Biochemist: This site on the putative chemotaxis protein CheX from Eubacteriales mixes greasy methionines and a phenylalanine with acids and amides. How does a nanobody cover the first kind while satisfying the second?

The target is: MGKITKAIWQIIIRGGITMKAEYVNPFLQAFDNVAQQVINIKPEKGRLYVKEGSTKSGDVAITIGVTGDLSGSVVLNMSEDAAKFIASKMMFGMEVKELDDMAKSAISELGNMVAGNSASFFMNIGKNINITPPSLYTGKNMTIYAYKGKALCVPMNIGNETIEIDISVS

The starting nanobody is: QVQLVESGGGLVQAGGSLRLSCAASGITNSSVMTAWYRQDPGKQRALVARIYSSGFASYDDSVKGRFTISRDNAKNTVHLQMNSLKPEDTAVYYCNALHFPSMEQYWGQGTQVTVSS

Structure prediction before any mutation:
Amino acid sequence: MGKITKAIWQIIIRGGITMKAEYVNPFLQAFDNVAQQVINIKPEKGRLYVKEGSTKSGDVAITIGVTGDLSGSVVLNMSEDAAKFIASKMMFGMEVKELDDMAKSAISELGNMVAGNSASFFMNIGKNINITPPSLYTGKNMTIYAYKGKALCVPMNIGNETIEIDISVS
Amino acid sequence: QVQLVESGGGLVQAGGSLRLSCAASGITNSSVMTAWYRQDPGKQRALVARIYSSGFASYDDSVKGRFTISRDNAKNTVHLQMNSLKPEDTAVYYCNALHFPSMEQYWGQGTQVTVSS
């Protein structure tokens, strides 16, 4: 996942996004690396699409602010069931019945690791960025105002669950 | 250069306690996920406990309630407090650090824990 795929290129062109495609791959590669390491599953990309304005969130969202050579935000968006699945994997397969403080801490750490690994990839292509500590939001029918303009939205399938990565940086 | 040095192993009677330490140099606790693994003769290393850079910790079921992993950022160390030790806990224990910005892993040389009946 360290290079632009045809699907990403086509969506950027057709969607009228001003974000460069090379600013997408570091976040996708970081998620791929982290998921394999702490969930032990290689994610599969789903059908990419574009959102404008706010994003209607699933039950759980992690927001990550980006500053420096790039500015914007990234949102990791998932259902409560997906969050429980991920937290369980990060806790050596322990059953997670509720999205309690421990499970929320695991999900926040996922965001932290994705942010840190993505910053390393950006440095390798000559971009120095700063990543905010992730902010975790939970609730039903949330609308997250994390970015202005358009975002590229990348569903990532992990087993029977999906995390959507919404990227809006420039 | 990154180095991990384990200490605190030894011989202890069943029911006793040991405190393992992992001292890191060349990296800091804020960018690593640290774990303790054990290795039984002839077997692969098995994960015992993990602590994330945030302080969130998780444990294998066999040690839950008896072992506690913790972090001391001032000393750049990670500890494994091992209580209520059983002969089954006898193994070589290894410190492992994953530097998640680079995804590089580092290992210590291991420390022997022996629990006698």

Structural biologist: CDR2 lies against target M90, M91 and E109, and CDR3 near target Q37, M113 and N117, numbering each chain sequentially. All structures and outcomes here come from computer prediction rather than measurement. Each step edits the parent, the best binder so far.

Biochemist: With Y59F+L98S+F100D, is the predicted hold any different?

Structural biologist: Not really. In CDR3, D100 trades the ring's packing on target M113 for a hydrogen bond to target N117, and S98 only grazes target Q37. Binder V32 now meets target M113, so gains may offset losses. The parent stays.

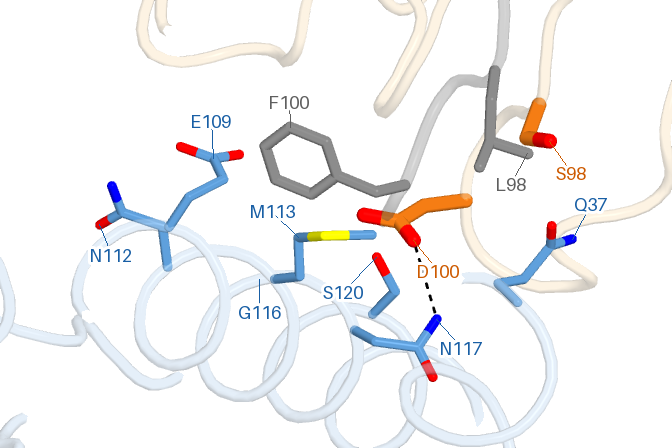
F100D and L98S near target Q37, M113 and N117, with old side chains gray, new ones orange and target residues blue. In every panel, a dashed line is a polar contact in that particular model; only those that persist from model to model count as bonds in the text.

Biochemist: After S53H+Y59I+L98H, is modelled binding more or less avid?

Structural biologist: Less avid, it seems. In CDR2, S53 hydrogen-bonds to target E109 and N112, whereas H53 keeps only the E109 bond. H98 gains one to target Q37, and position 59 remains peripheral. No single edit can be blamed.

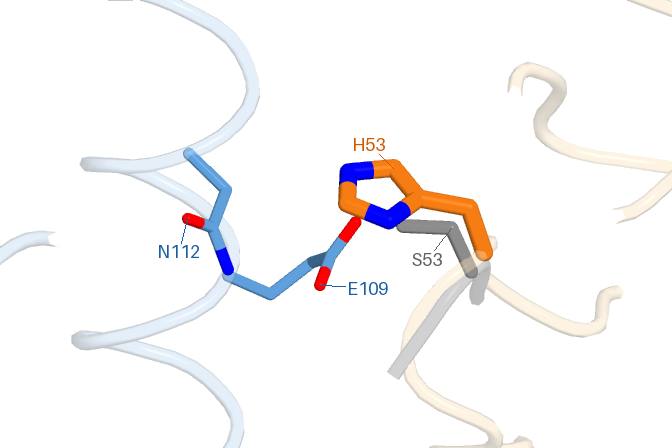
S53H beside target E109 and N112.

Biochemist: Can Y52K out-bind the parent in the predictions?

Structural biologist: No, it falls far short. CDR2's Y52 packs against target M90, E109 and M113 and hydrogen-bonds to the M90 backbone. With lysine, no reliable binding arrangement emerges. Despite the nearby glutamate, a flexible charged chain probably cannot replace the ring.

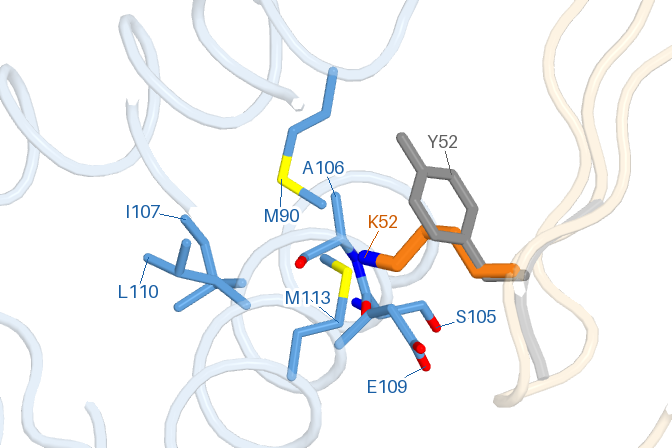
Y52K laid onto the parent's pose, near target M90, E109 and M113.

Biochemist: Is predicted binding impaired by S58A?

Structural biologist: Not at all; it's enhanced. This CDR2 position gives up a hydrogen bond to the target's M90 backbone, but alanine keeps contact with target M91 and adds F92. A methyl group plausibly suits that greasy loop better than a hydroxyl. This becomes the parent.

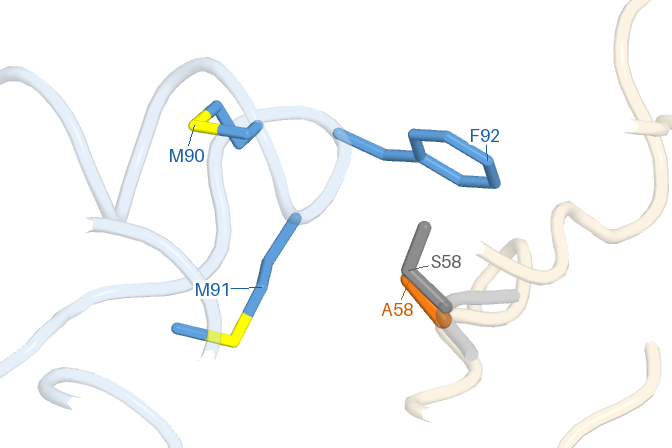
S58A beside target M90, M91 and F92.

Biochemist: Does Y52R+Y59L show enhanced computed affinity?

Structural biologist: No, greatly diminished, and the complex cannot be placed with confidence. Y59 only brushes target F92, so I suspect the arginine, which, like lysine, puts a charge where the ring meets target M90.

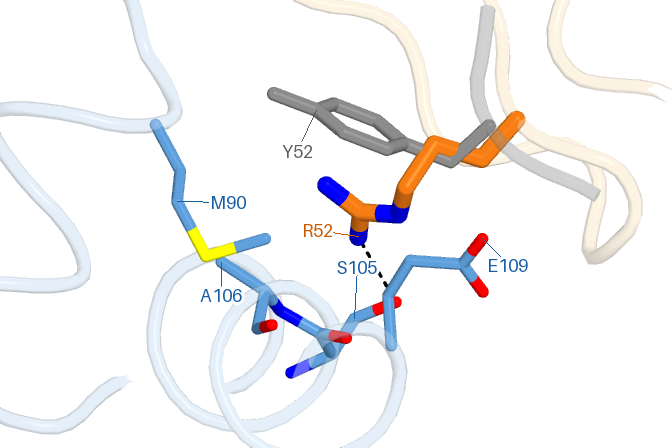
Y52R near target M90, A106 and E109.

Biochemist: Does V32A+Y52F weaken or strengthen the predicted grip?

Structural biologist: It strengthens it. F52 loses the hydroxyl's bond but extends its packing to target M91, S105 and A106, while binder R50 takes up the bond to the target's M90 backbone. Binder S54 switches its bonding from target E109 to S105. A32 in CDR1 just grazes target E109. The ring may seat better, though neither edit is isolated. Both carry forward.

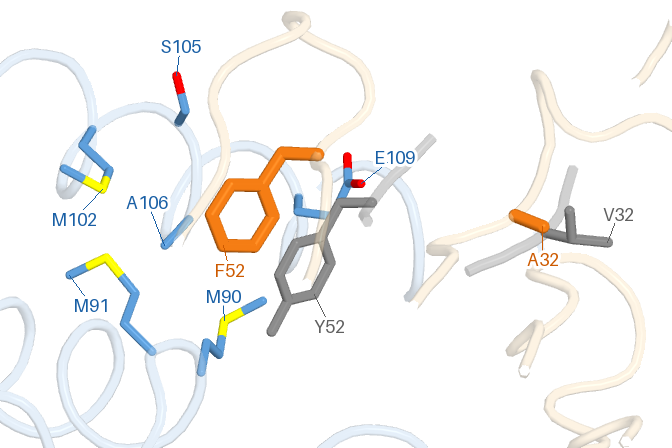
Y52F and V32A near target M90, S105, A106 and E109.

Biochemist: With F56D+F100L, does the modelled hold change?

Structural biologist: Yes, it loses hold badly. In CDR2, D56 hydrogen-bonds to target S105 but abandons the ring's packing on target D101 and M102, and that acid may repel it. In this parent, F100 spans target E109, N112 and M113, with a backbone bond to N117. Of these, L100 keeps only M113.

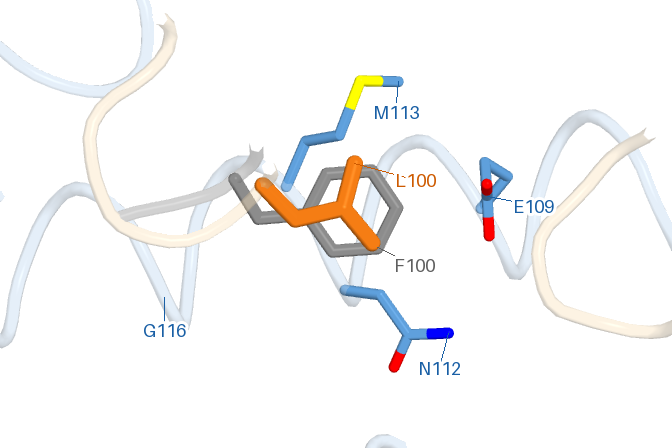
F100L beside target E109, N112 and M113.

Biochemist: After M103T+Q105L, is predicted binding more or less avid?

Structural biologist: Much less avid. CDR3's M103 stretches across target N33, V34, Q37, M113 and N117. Threonine keeps the backbone bond to target Q37 but packs only on N33 and N117. Binder position 105 is marginal either way, so lost reach is the likelier cause.

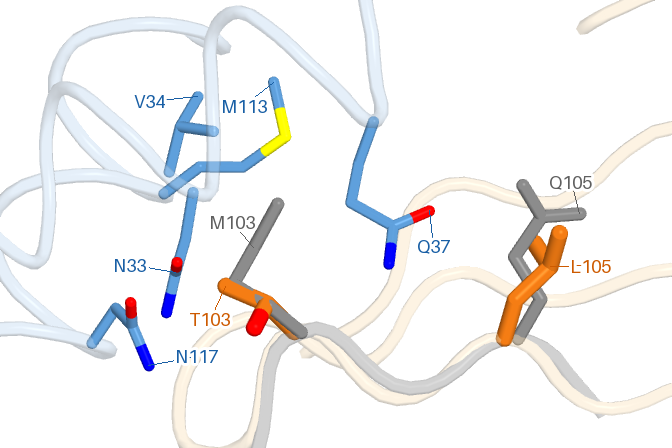
M103T and Q105L near target V34, Q37 and M113.

Biochemist: Is A32G+L98F+F100M expected to out-bind the parent?

Structural biologist: No, it falls short. F98 gains packing on target Q37 and V38, and G32 changes little, but M100 loses contact with target E109 and the backbone bond to target N117.

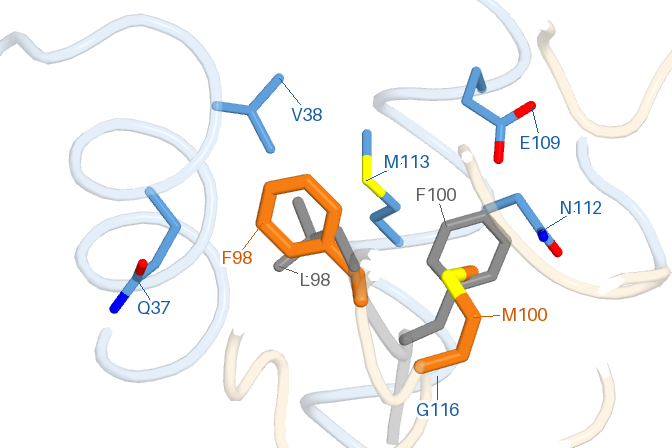
F100M and L98F near target Q37, V38, E109 and M113.

Biochemist: Is computed binding impaired by F100M alone?

Structural biologist: Yes, severely. Methionine touches target E109 and M113 but loses N112 and the N117 backbone bond. A rigid ring may hold CDR3 in place for that bond. The milder loss in the previous step suggests its other edits partly compensate.

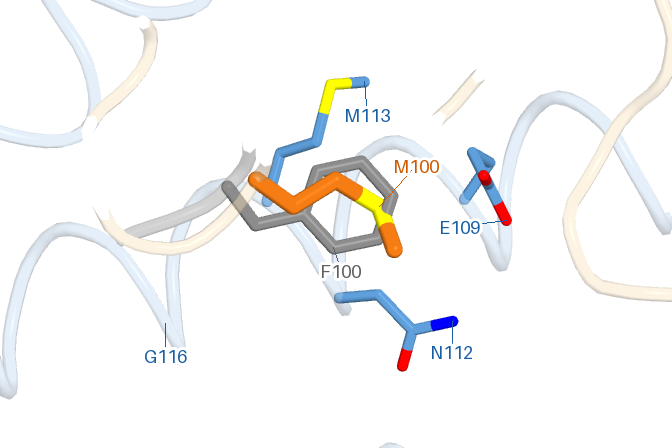
F100M beside target E109, N112 and M113.

Biochemist: Does F56Y+F100L show enhanced predicted affinity?

Structural biologist: No, sharply diminished. Y56 keeps the parent's contacts with target D101, M102 and S105. L100 loses target N112, and both it and binder P101 lose backbone bonds to target N117, which points toward the leucine.

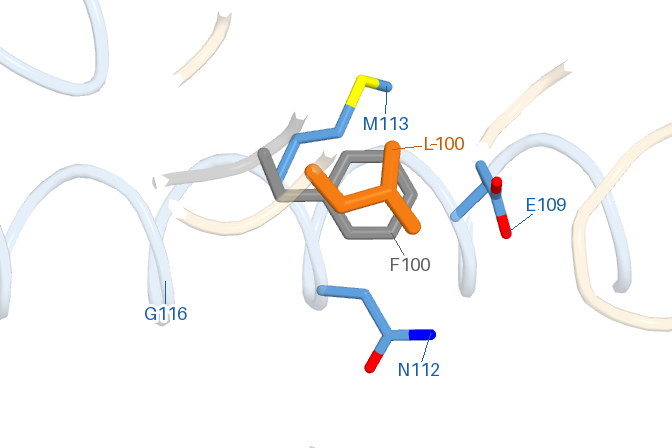
F100L near target E109, M113 and G116.

Biochemist: Does F52L+S102M weaken or strengthen the modelled grip?

Structural biologist: It weakens it greatly. L52 loses target M90 and S105, probably being too small to cover the ring's footprint. The binder's M102, in CDR3, only skims target N117 and S120, and binder F100 loses its backbone bond. Either edit could contribute.

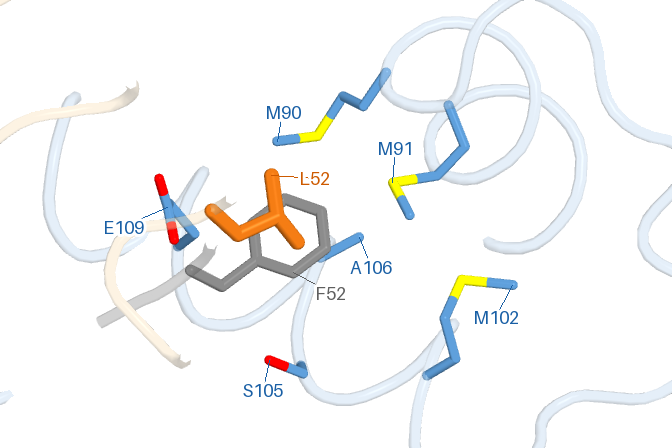
F52L near target M90, M91, S105 and E109.

Biochemist: With F56W+F100L, is the predicted hold any different?

Structural biologist: Yes, far weaker. W56 meets the same target residues as phenylalanine, while L100 retains only target M113. Every F100L variant fares badly, so these steps say little about which ring position 56 prefers.

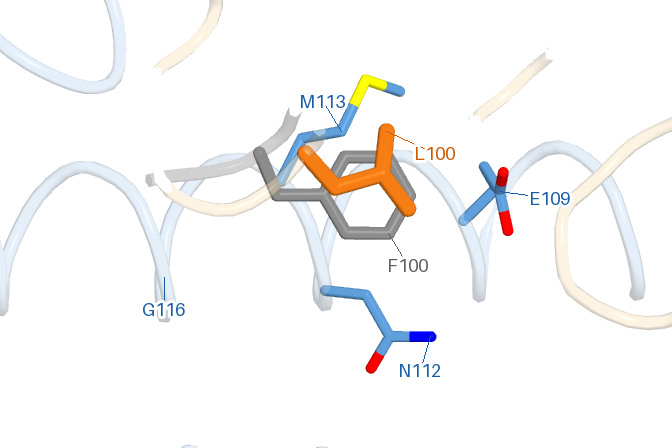
F100L against target N112, M113 and G116.

Biochemist: After N29F+T34M+Q105H, is computed binding more or less avid?

Structural biologist: More avid, it seems, though the contacts don't explain it. Binder positions 29 and 34, in CDR1, make no lasting target contact before or after, and H105, like the glutamine, only grazes target Q37. Binder R50 regains target F92, while binder F52 loses target M91. The effect may be indirect, through loop shape. All three carry forward.

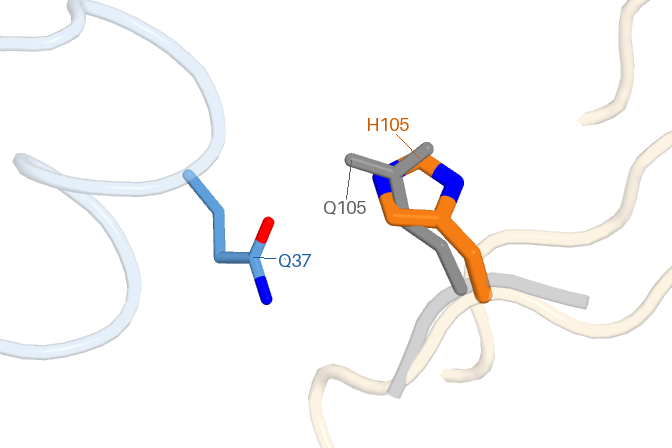
Q105H beside target Q37.

Biochemist: Can R50F+F100Y out-bind the parent in the predictions?

Structural biologist: No, it ties. Y100 keeps the ring's contacts and backbone bond, adding a hydrogen bond to target E109. In CDR2, F50 packs on target M91, F92, M94 and M102 but forfeits arginine's bond to the M90 backbone, and binder A58 loses target M91 and F92. These changes may cancel, and the parent stays.

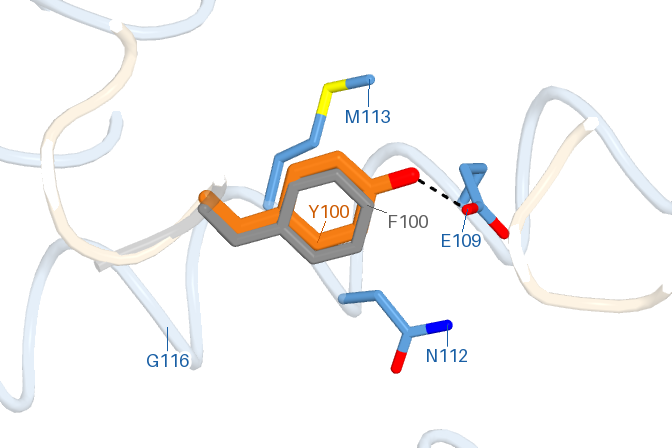
F100Y beside target E109, N112 and M113.

Biochemist: Which design comes out best?

Structural biologist: The one carrying N29F+V32A+T34M+Y52F+S58A+Q105H, with a confidently modelled interface and far better predicted binding than the start.

Its sequence is: QVQLVESGGGLVQAGGSLRLSCAASGITFSSAMMAWYRQDPGKQRALVARIFSSGFAAYDDSVKGRFTISRDNAKNTVHLQMNSLKPEDTAVYYCNALHFPSMEHYWGQGTQVTVSS

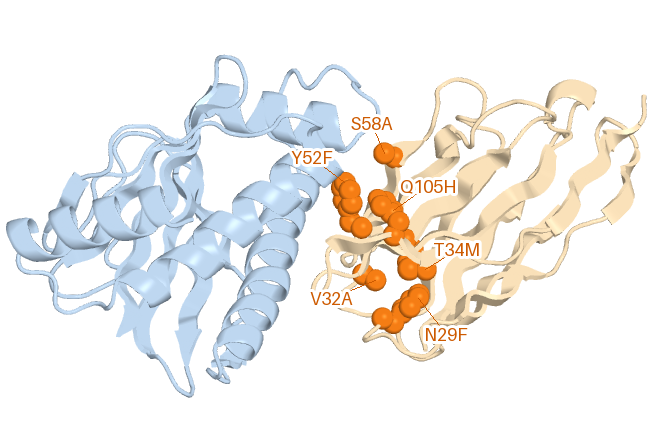
The whole final complex, with the target pale blue, the binder pale orange and side chains that differ from the start as orange spheres.

Biochemist: So what does this target want from a binder?

Structural biologist: The predictions favor rings lying across its helices: binder F52 on target M90, A106 and E109, and binder F100 on target E109, N112 and M113. Binder F56 covers target D101, M102 and S105, though its contribution is never isolated. They also favor small, nonpolar A58 against target M91 and F92, and apparently a long side chain at binder 103, reaching target V34 and M113. Hydrogen bonds complete the interface: binder R50 to the target's M90 backbone, binder S53 and S54 to target E109 and S105, and the CDR3 backbone to target Q37, N117 and S120.

They disfavor lysine at binder 52, and probably arginine or leucine there. At binder 100 they disfavor methionine and probably leucine, whereas tyrosine and aspartate each tie alongside other edits, aspartate only in the starting design. A ring is therefore not the only option there, but greasiness alone seems insufficient.